User: The target is the bacterial transcription antitermination protein RfaH.

Target sequence: MEAAARHWYLVYSKPRQERLALENLARQGYEAYLPLMRHRRRRGRRWVPTIEPMFPRYLFVRLDRLHDNWAPIRSTIGVATLVRFGQEPARVPDDLVVLFQAREDEDGIQRIPPPDFRPGERVRIVDGPFAGYEAIFQARTGKERVEILLRIAGNATRIQIAPGALEPVA

Starting binder: QKLSPAAQMLFPEFKYAGVVFGLSLEEVLKILNKYAKEMPEDIRKQLKLVEKELKKFYKKYEKAKKKKQ

This is the structural model for those sequences.
Amino acid sequence: MEAAARHWYLVYSKPRQERLALENLARQGYEAYLPLMRHRRRRGRRWVPTIEPMFPRYLFVRLDRLHDNWAPIRSTIGVATLVRFGQEPARVPDDLVVLFQAREDEDGIQRIPPPDFRPGERVRIVDGPFAGYEAIFQARTGKERVEILLRIAGNATRIQIAPGALEPVA
Amino acid sequence: QKLSPAAQMLFPEFKYAGVVFGLSLEEVLKILNKYAKEMPEDIRKQLKLVEKELKKFYKKYEKAKKKKQ
């Protein structure tokens, strides 16, 4: 086994305390990483942007198995446990963490690519004056443009919209 | 046989990375195999199950992707 290497390890937080765990690990001098994504959620009759953990209750901490003090992690406020593979702390593949970090925008938040929609697929509009309406995906017409068919007052209308303004209907 | 909680978490992490970055199955398995080489035998057995699930996912994912193009 190679000595003196820093790797990413998996931390399980208390419910809805991923940010608190991140802050407290960082305050203790650990290098920690919580992947976040932008998401749109229905709040009443509106769709609002939210920022959520990409992997709920999970975050990463970077440690040198030989030189770092591991003991404070399990007692850190917001942390439920350091996840284990059997008897060993659970390493996360370092290359995955690198990939997640590389996708962050200038605010440090993951952009989830819009789903590739098929022609005829039902979609829901989540932004703009038609938020909450369902439509039929027609085609991608550009990098940031897709065409949908929306029925308004009995009339079918073709609308150009950003793919990020759509979500699949389950 | 049964995946530990840690192994269960690895599947969505690899799935997300593959989809988000457009990695091929080969590229994803290269990352998984590099990681697995450093693991004890009992963990390597669990990682083979993760590999199996990734292969199933990619079969469906690549088929659906071709249909949309």

Every structure and binding effect discussed here is predicted by computation rather than measured. What does A6M/K34L/Y35F/M39I do to the binder?

Model: Predicted binding is weaker, and the mutant has no reliable pose. In the starting design, binder Lys34 forms a salt bridge with target Asp95, and binder Tyr35 hydrogen-bonds to the backbone of target Arg91. Leucine and phenylalanine cannot make those bonds, which may contribute. The starting design remains the reference.

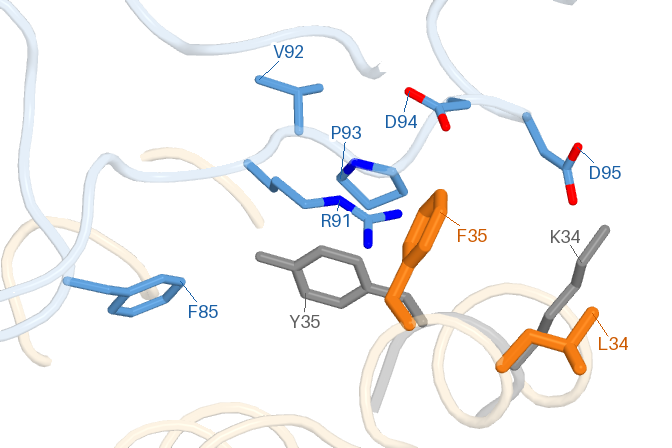
Y35F and K34L near target Arg91 and Asp95, with the mutant laid onto the earlier pose, old side chains gray, new ones orange and target residues blue. Dashes in these pictures mark polar contacts in a single prediction; a bond that most other predictions lack is treated as absent in the text.

User: What about S4P/L10H/Y35H/K68L?

Model: This mutant has weaker predicted binding and no trustworthy placement. Binder Leu10 and Tyr35 originally share a largely nonpolar patch around target Pro93. Polar histidines may suit it poorly, though no change is tested alone.

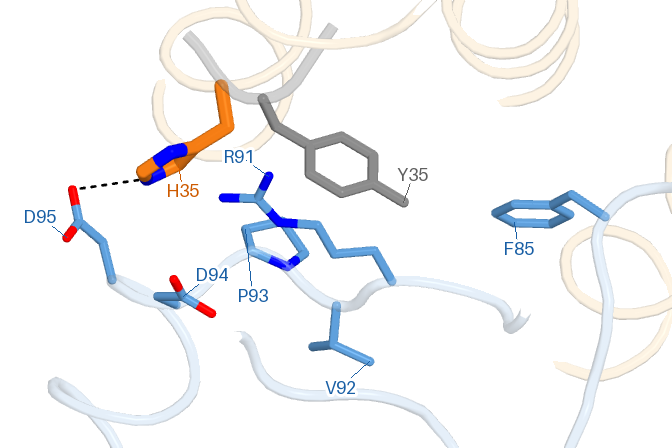
Y35H beside target Arg91, Val92 and Pro93.

User: And Y16T/D42E/K68R/Q69D?

Model: Predicted binding is much stronger, making this the reference. At the binder's tail, Lys68 rested against target Asp116, while Gln69 had no steady partner. Now Arg68 forms a salt bridge with target Glu121 and a backbone hydrogen bond with target Arg118, which also pairs with binder Asp69. Binder Thr16 keeps the tyrosine's contacts with target Met54 and Phe55, and position 42 stays off the interface. The complementary charges plausibly help, but the credit belongs to the set.

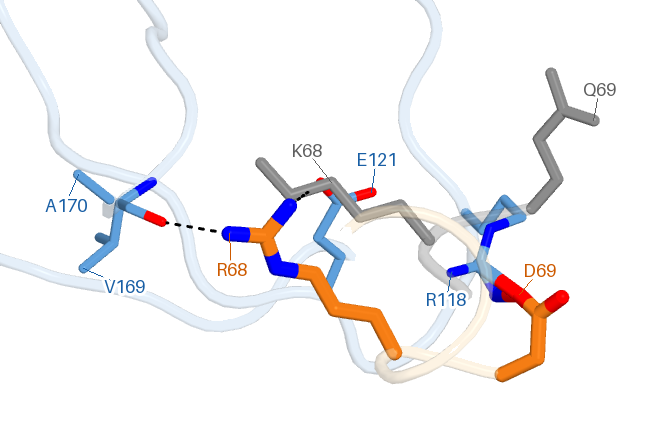
K68R and Q69D near target Arg118 and Glu121, with the old binder laid onto the new pose.

User: What happens with E13M?

Model: It makes predicted binding much stronger and is carried forward. Glu13, in the binder's first helix, held a charge against target Phe55 and Phe60. Methionine keeps those contacts and adds target Val92, Leu96 and Phe100. A flexible, uncharged chain probably suits this hydrophobic pocket better, and the gain comes despite the tail losing its two bonds to target Arg118.

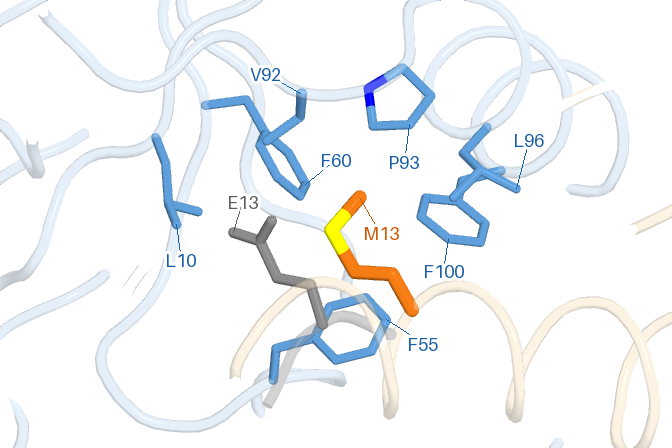
E13M among target Phe55, Phe60, Val92, Leu96 and Phe100.

User: How does M13D/V20S fare?

Model: Much weaker binding is predicted. Binder Asp13 only grazes the pocket that methionine filled, and Ser20 loosens the valine's contact with target Ile112. Both changes put small polar groups against nonpolar surfaces, a likely cost.

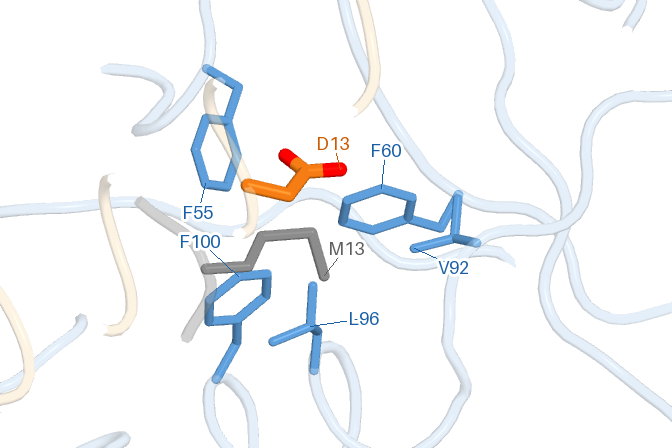
M13D facing target Phe55, Phe60, Val92, Leu96 and Phe100.

User: What does F21Y do?

Model: Predicted binding is about the same, so Phe21 stays in the binder. Either ring lies against target Met54, Leu99, Phe100 and Arg103. The hydroxyl turns a packing contact with target Gln110 into a hydrogen bond, perhaps merely replacing bonds to water.

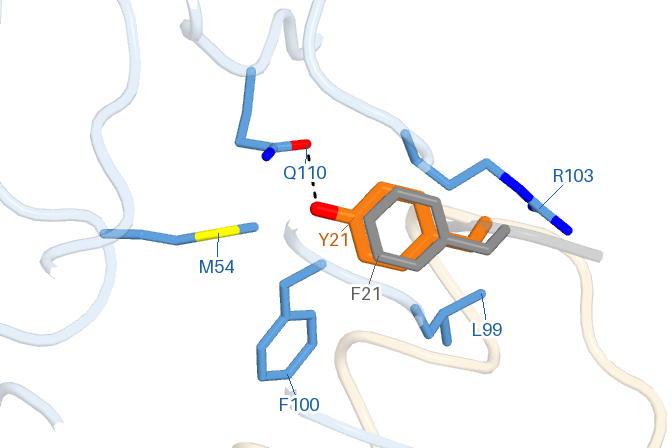
F21Y beside target Leu99, Arg103 and Gln110.

User: And L10A/I31R?

Model: The pair weakens predicted binding. Binder Ala10 no longer reaches target Pro93. In the second helix, Arg31 gains a salt bridge with target Asp95 but gives up the isoleucine's contact with target Leu96. The lost hydrophobic packing may outweigh the new charge pair.

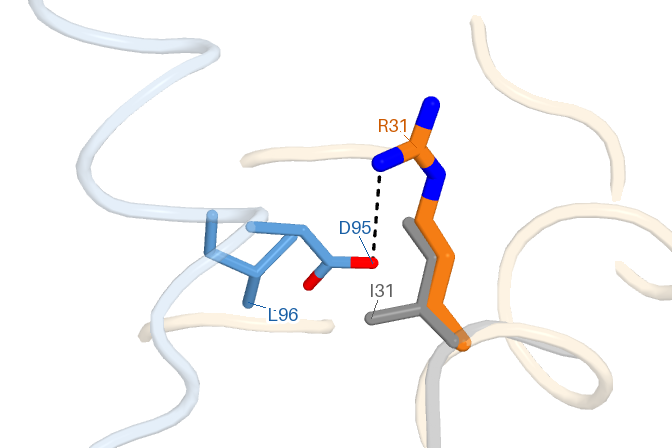
I31R near target Asp95 and Leu96, with the old binder laid onto the new pose.

User: What about I31P/Y35F?

Model: Predicted binding comes out weaker. Binder Pro31 loses target Leu96 and only brushes Asp95, and proline can distort a helix. Binder Phe35 still lies along target Arg91, Val92 and Pro93, but lacks the hydroxyl that bonded to the backbone. Either change could be responsible.

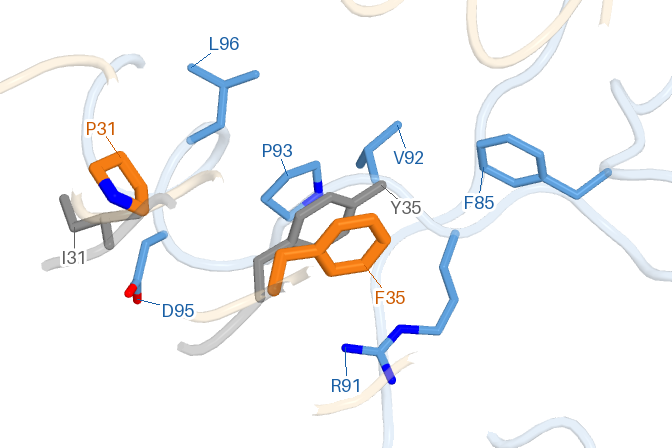
I31P and Y35F along target Arg91, Val92, Pro93, Asp95 and Leu96.

User: How about V20L?

Model: Predicted binding is essentially unchanged, and valine stays. Leucine keeps the contact with target Ile112 and reaches target Met54, but binder Phe21 loses Met54, so the packing seems simply redistributed.

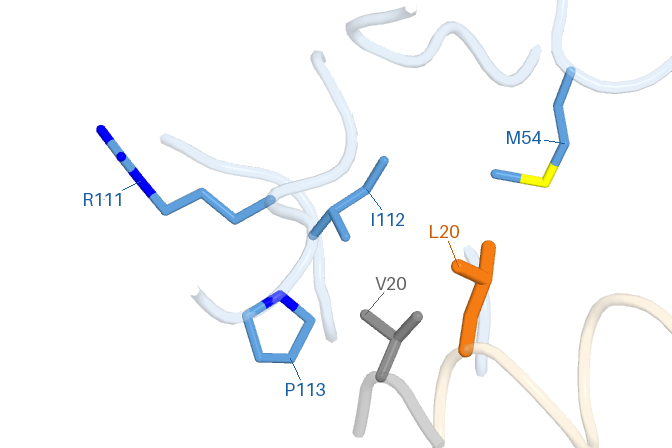
V20L near target Met54 and Ile112.

User: What comes of M9F/K67A?

Model: Predicted binding is stronger, and this mutant becomes the reference. Binder Met9 touched target Leu10, Phe55 and Tyr58. Phenylalanine keeps all three and extends to target Phe60 and Val92, bordering the pocket of binder Met13. A broad ring among aromatic neighbors is the likely explanation, since binder position 67 has no steady contact either way, although the changes are not separated.

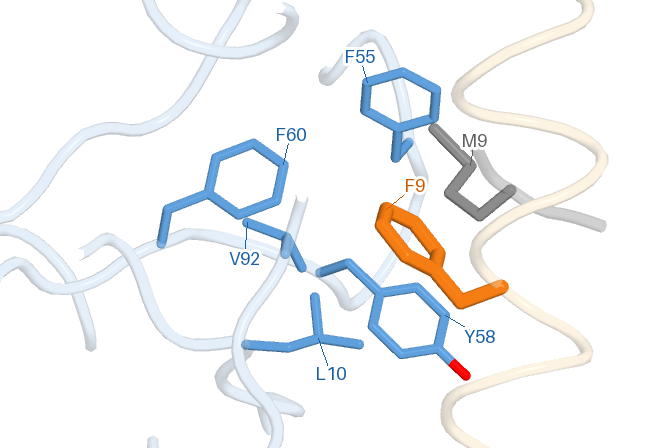
M9F among target Leu10, Phe55, Tyr58, Phe60 and Val92.

User: And A6P/F21Y/N33K/I43T?

Model: There is little difference in predicted binding, so the reference stands. Binder Pro6 keeps the alanine's contact with target Phe85 and adds Val83 and Ala90. Binder Tyr21 hydrogen-bonds to target Gln110 but loses Met54. Binder Thr43 meets target Phe85 as isoleucine did, and position 33 remains out of contact.

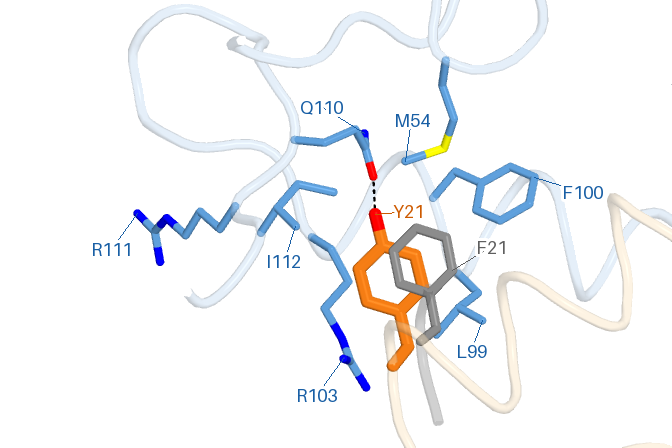
F21Y near target Met54, Arg103 and Gln110.

User: What about just A6P/F21Y?

Model: Predicted binding again matches the reference, which stays. Binder Pro6 makes the same added contacts, and Tyr21 bonds to target Gln110 while keeping Met54. Extra contacts do not necessarily improve a prediction.

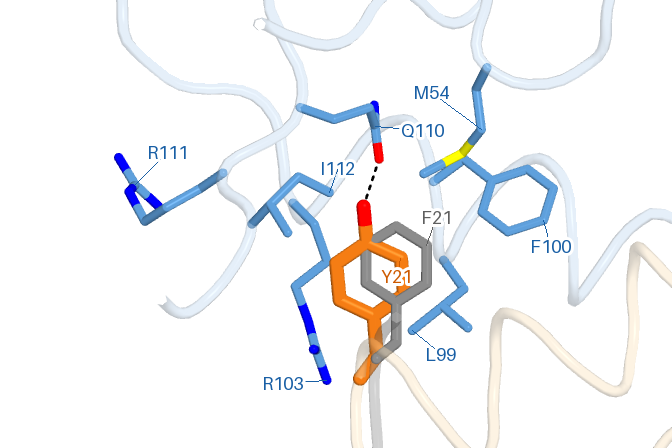
F21Y beside target Leu99, Phe100 and Gln110.

User: What does I43V do?

Model: It leaves predicted binding about level and is not kept. From the binder's third helix, valine reaches target Phe85 as isoleucine does, so the extra carbon appears dispensable.

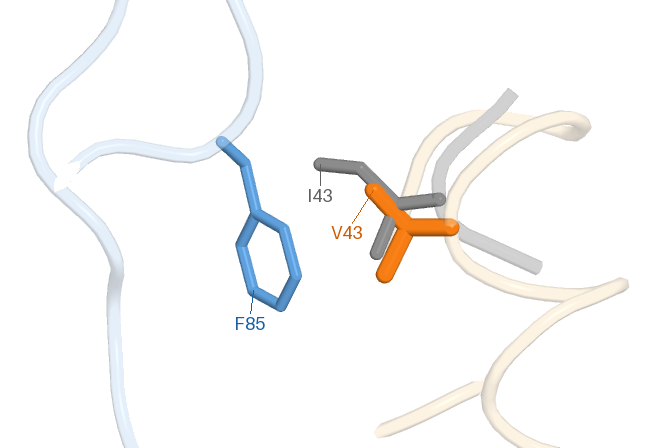
I43V next to target Phe85.

User: And A6P/I43V together?

Model: No appreciable shift in binding is predicted, and the reference holds. Both binder residues still touch target Phe85, with proline again adding Val83 and Ala90. This edge of the interface seems tolerant.

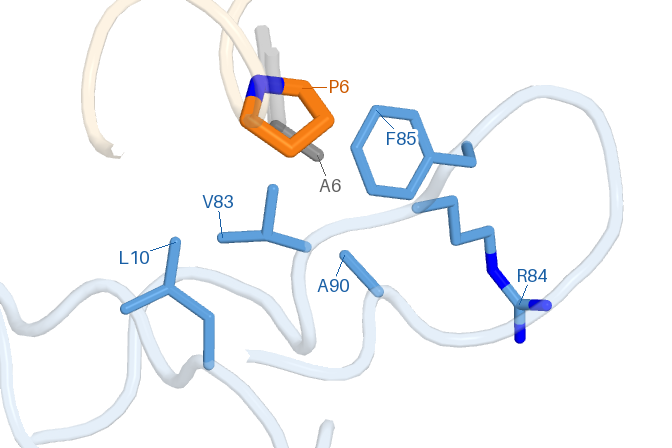
A6P near target Val83, Phe85 and Ala90.

User: How does F9E/K34R fare?

Model: Its predicted binding is weaker. Binder Glu9 hydrogen-bonds to target Tyr58 but shifts toward Val83 and Phe85, abandoning the ring's contacts with target Leu10, Phe55, Phe60 and Val92. Binder Met13 also loses some packing. Since Arg34 preserves the salt bridge to target Asp95, the glutamate is the likelier cause.

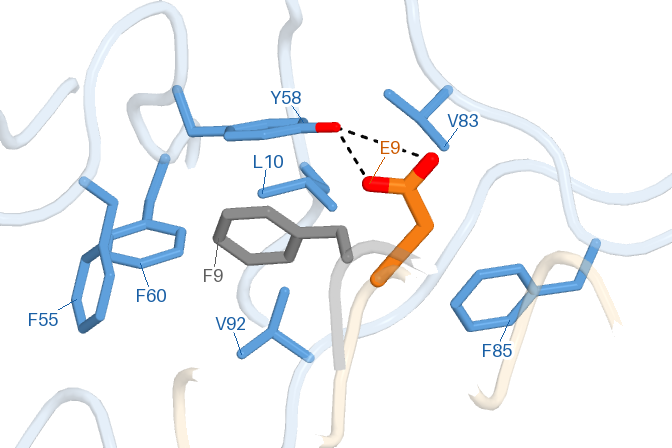
F9E near target Phe55, Tyr58, Val83 and Phe85.

User: What happens with F21Q?

Model: Predicted binding holds roughly steady, and phenylalanine is retained. Glutamine gives up target Met54 and Phe100 but stays against Leu99 and hydrogen-bonds to Arg103 and Gln110. This partly polar site apparently accepts hydrogen bonds in exchange for ring packing.

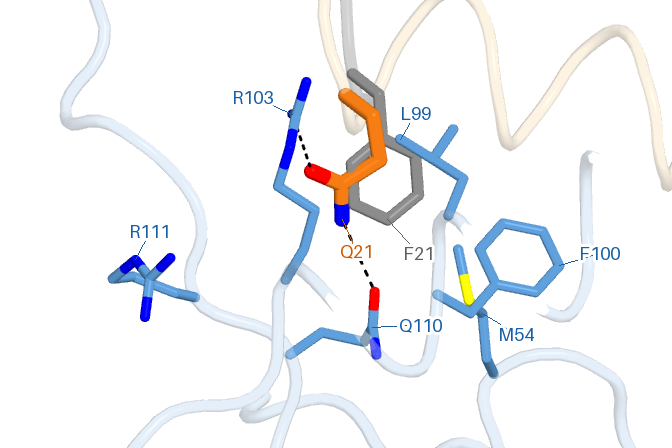
F21Q beside target Leu99, Arg103 and Gln110.

User: And A6D/M13F/F14Y/R68K?

Model: Weaker binding is predicted. Binder Phe13 loses the methionine's contacts with target Pro93 and Leu96 and occupies Phe55, Tyr58 and Phe60, which binder Phe9 vacates. The two rings may compete for one space. Binder Tyr14 keeps target Pro93 and Leu96, but Asp6 only skims target Phe85 and Lys68 loses the bridge to target Glu121, so the cost may be shared.

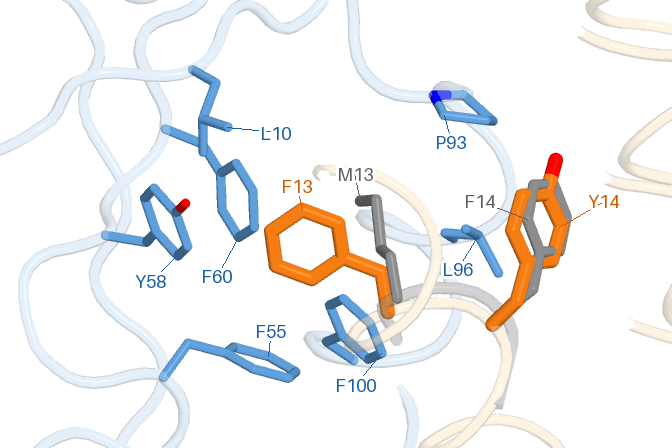
M13F and F14Y near target Phe55, Phe60, Pro93 and Leu96, with the old binder laid onto the new pose.

User: What about F9I/E38A?

Model: Predicted binding is weaker than for the reference. Binder Ile9 touches target Leu10 and Tyr58 but falls short of Phe55, Phe60 and Val92, suggesting that shape matters alongside hydrophobicity. Binder Ala38 also forfeits the salt bridge to target Arg91, and the two effects cannot be separated.

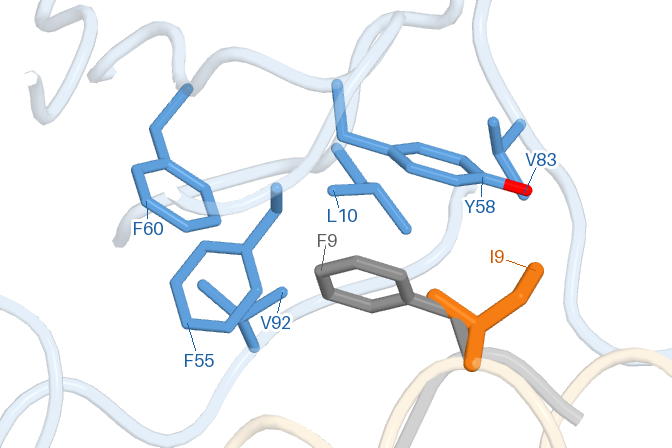
F9I among target Leu10, Phe55, Tyr58 and Phe60.

User: How does A7S/M13V/I31F/K34Y fare?

Model: Predicted binding is much weaker, with no dependable pose. In the reference, binder Ala7 touches target Phe85, Met13 fills the pocket, Ile31 meets target Leu96 and Lys34 pairs with target Asp95. Valine may underfill the pocket and tyrosine cannot form that salt bridge, but without a pose the cause is uncertain.

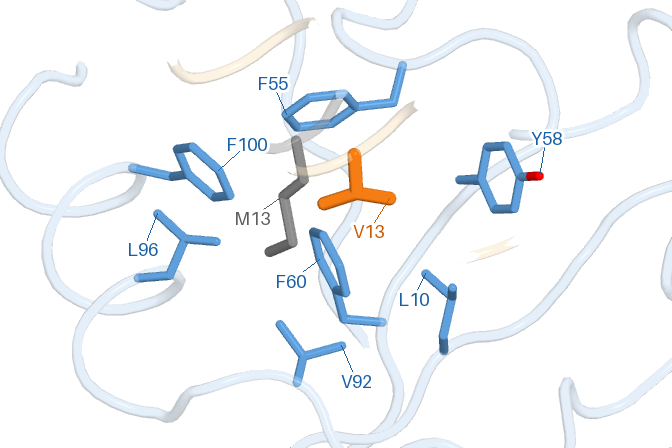
M13V near target Phe60, Val92, Leu96 and Phe100.

User: Which design is best overall?

Model: The reference carrying M9F/E13M/Y16T/D42E/K67A/K68R/Q69D, with much stronger predicted binding than the start and a confidently modelled interface.

Its sequence: QKLSPAAQFLFPMFKTAGVVFGLSLEEVLKILNKYAKEMPEEIRKQLKLVEKELKKFYKKYEKAKKARD

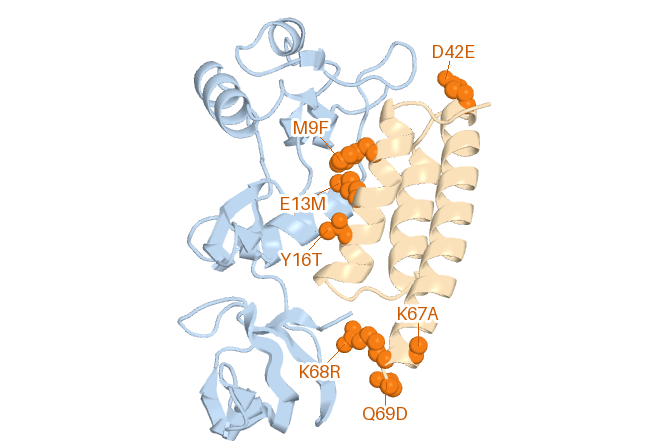
The final complex, with the target pale blue, the binder pale orange and side chains differing from the start as orange spheres.

User: What does this target want from a binder?

Model: The predictions chiefly favor filling the hydrophobic surface around target Phe55, Phe60, Val92 and Leu96. The clearest evidence is for long, flexible methionine at binder position 13, with phenylalanine at 9 also favored. Binder Leu10, Phe14 and Ile31 extend that packing over target Pro93 and Leu96.

Around this core, the favored design pairs binder Lys34 with target Asp95, Glu38 with Arg91, Arg68 with Glu121 and Asp69 with Arg118, while binder Tyr35 bonds to the target backbone. Support for these comes only from combined changes. Binder positions 6, 20, 21 and 43 tolerate some variety.

The predictions argue against acidic residues at binder positions 9 and 13 and, less directly, against shorter branched side chains there, a second ring at 13 beside Phe9, proline at 31 and replacing Tyr35.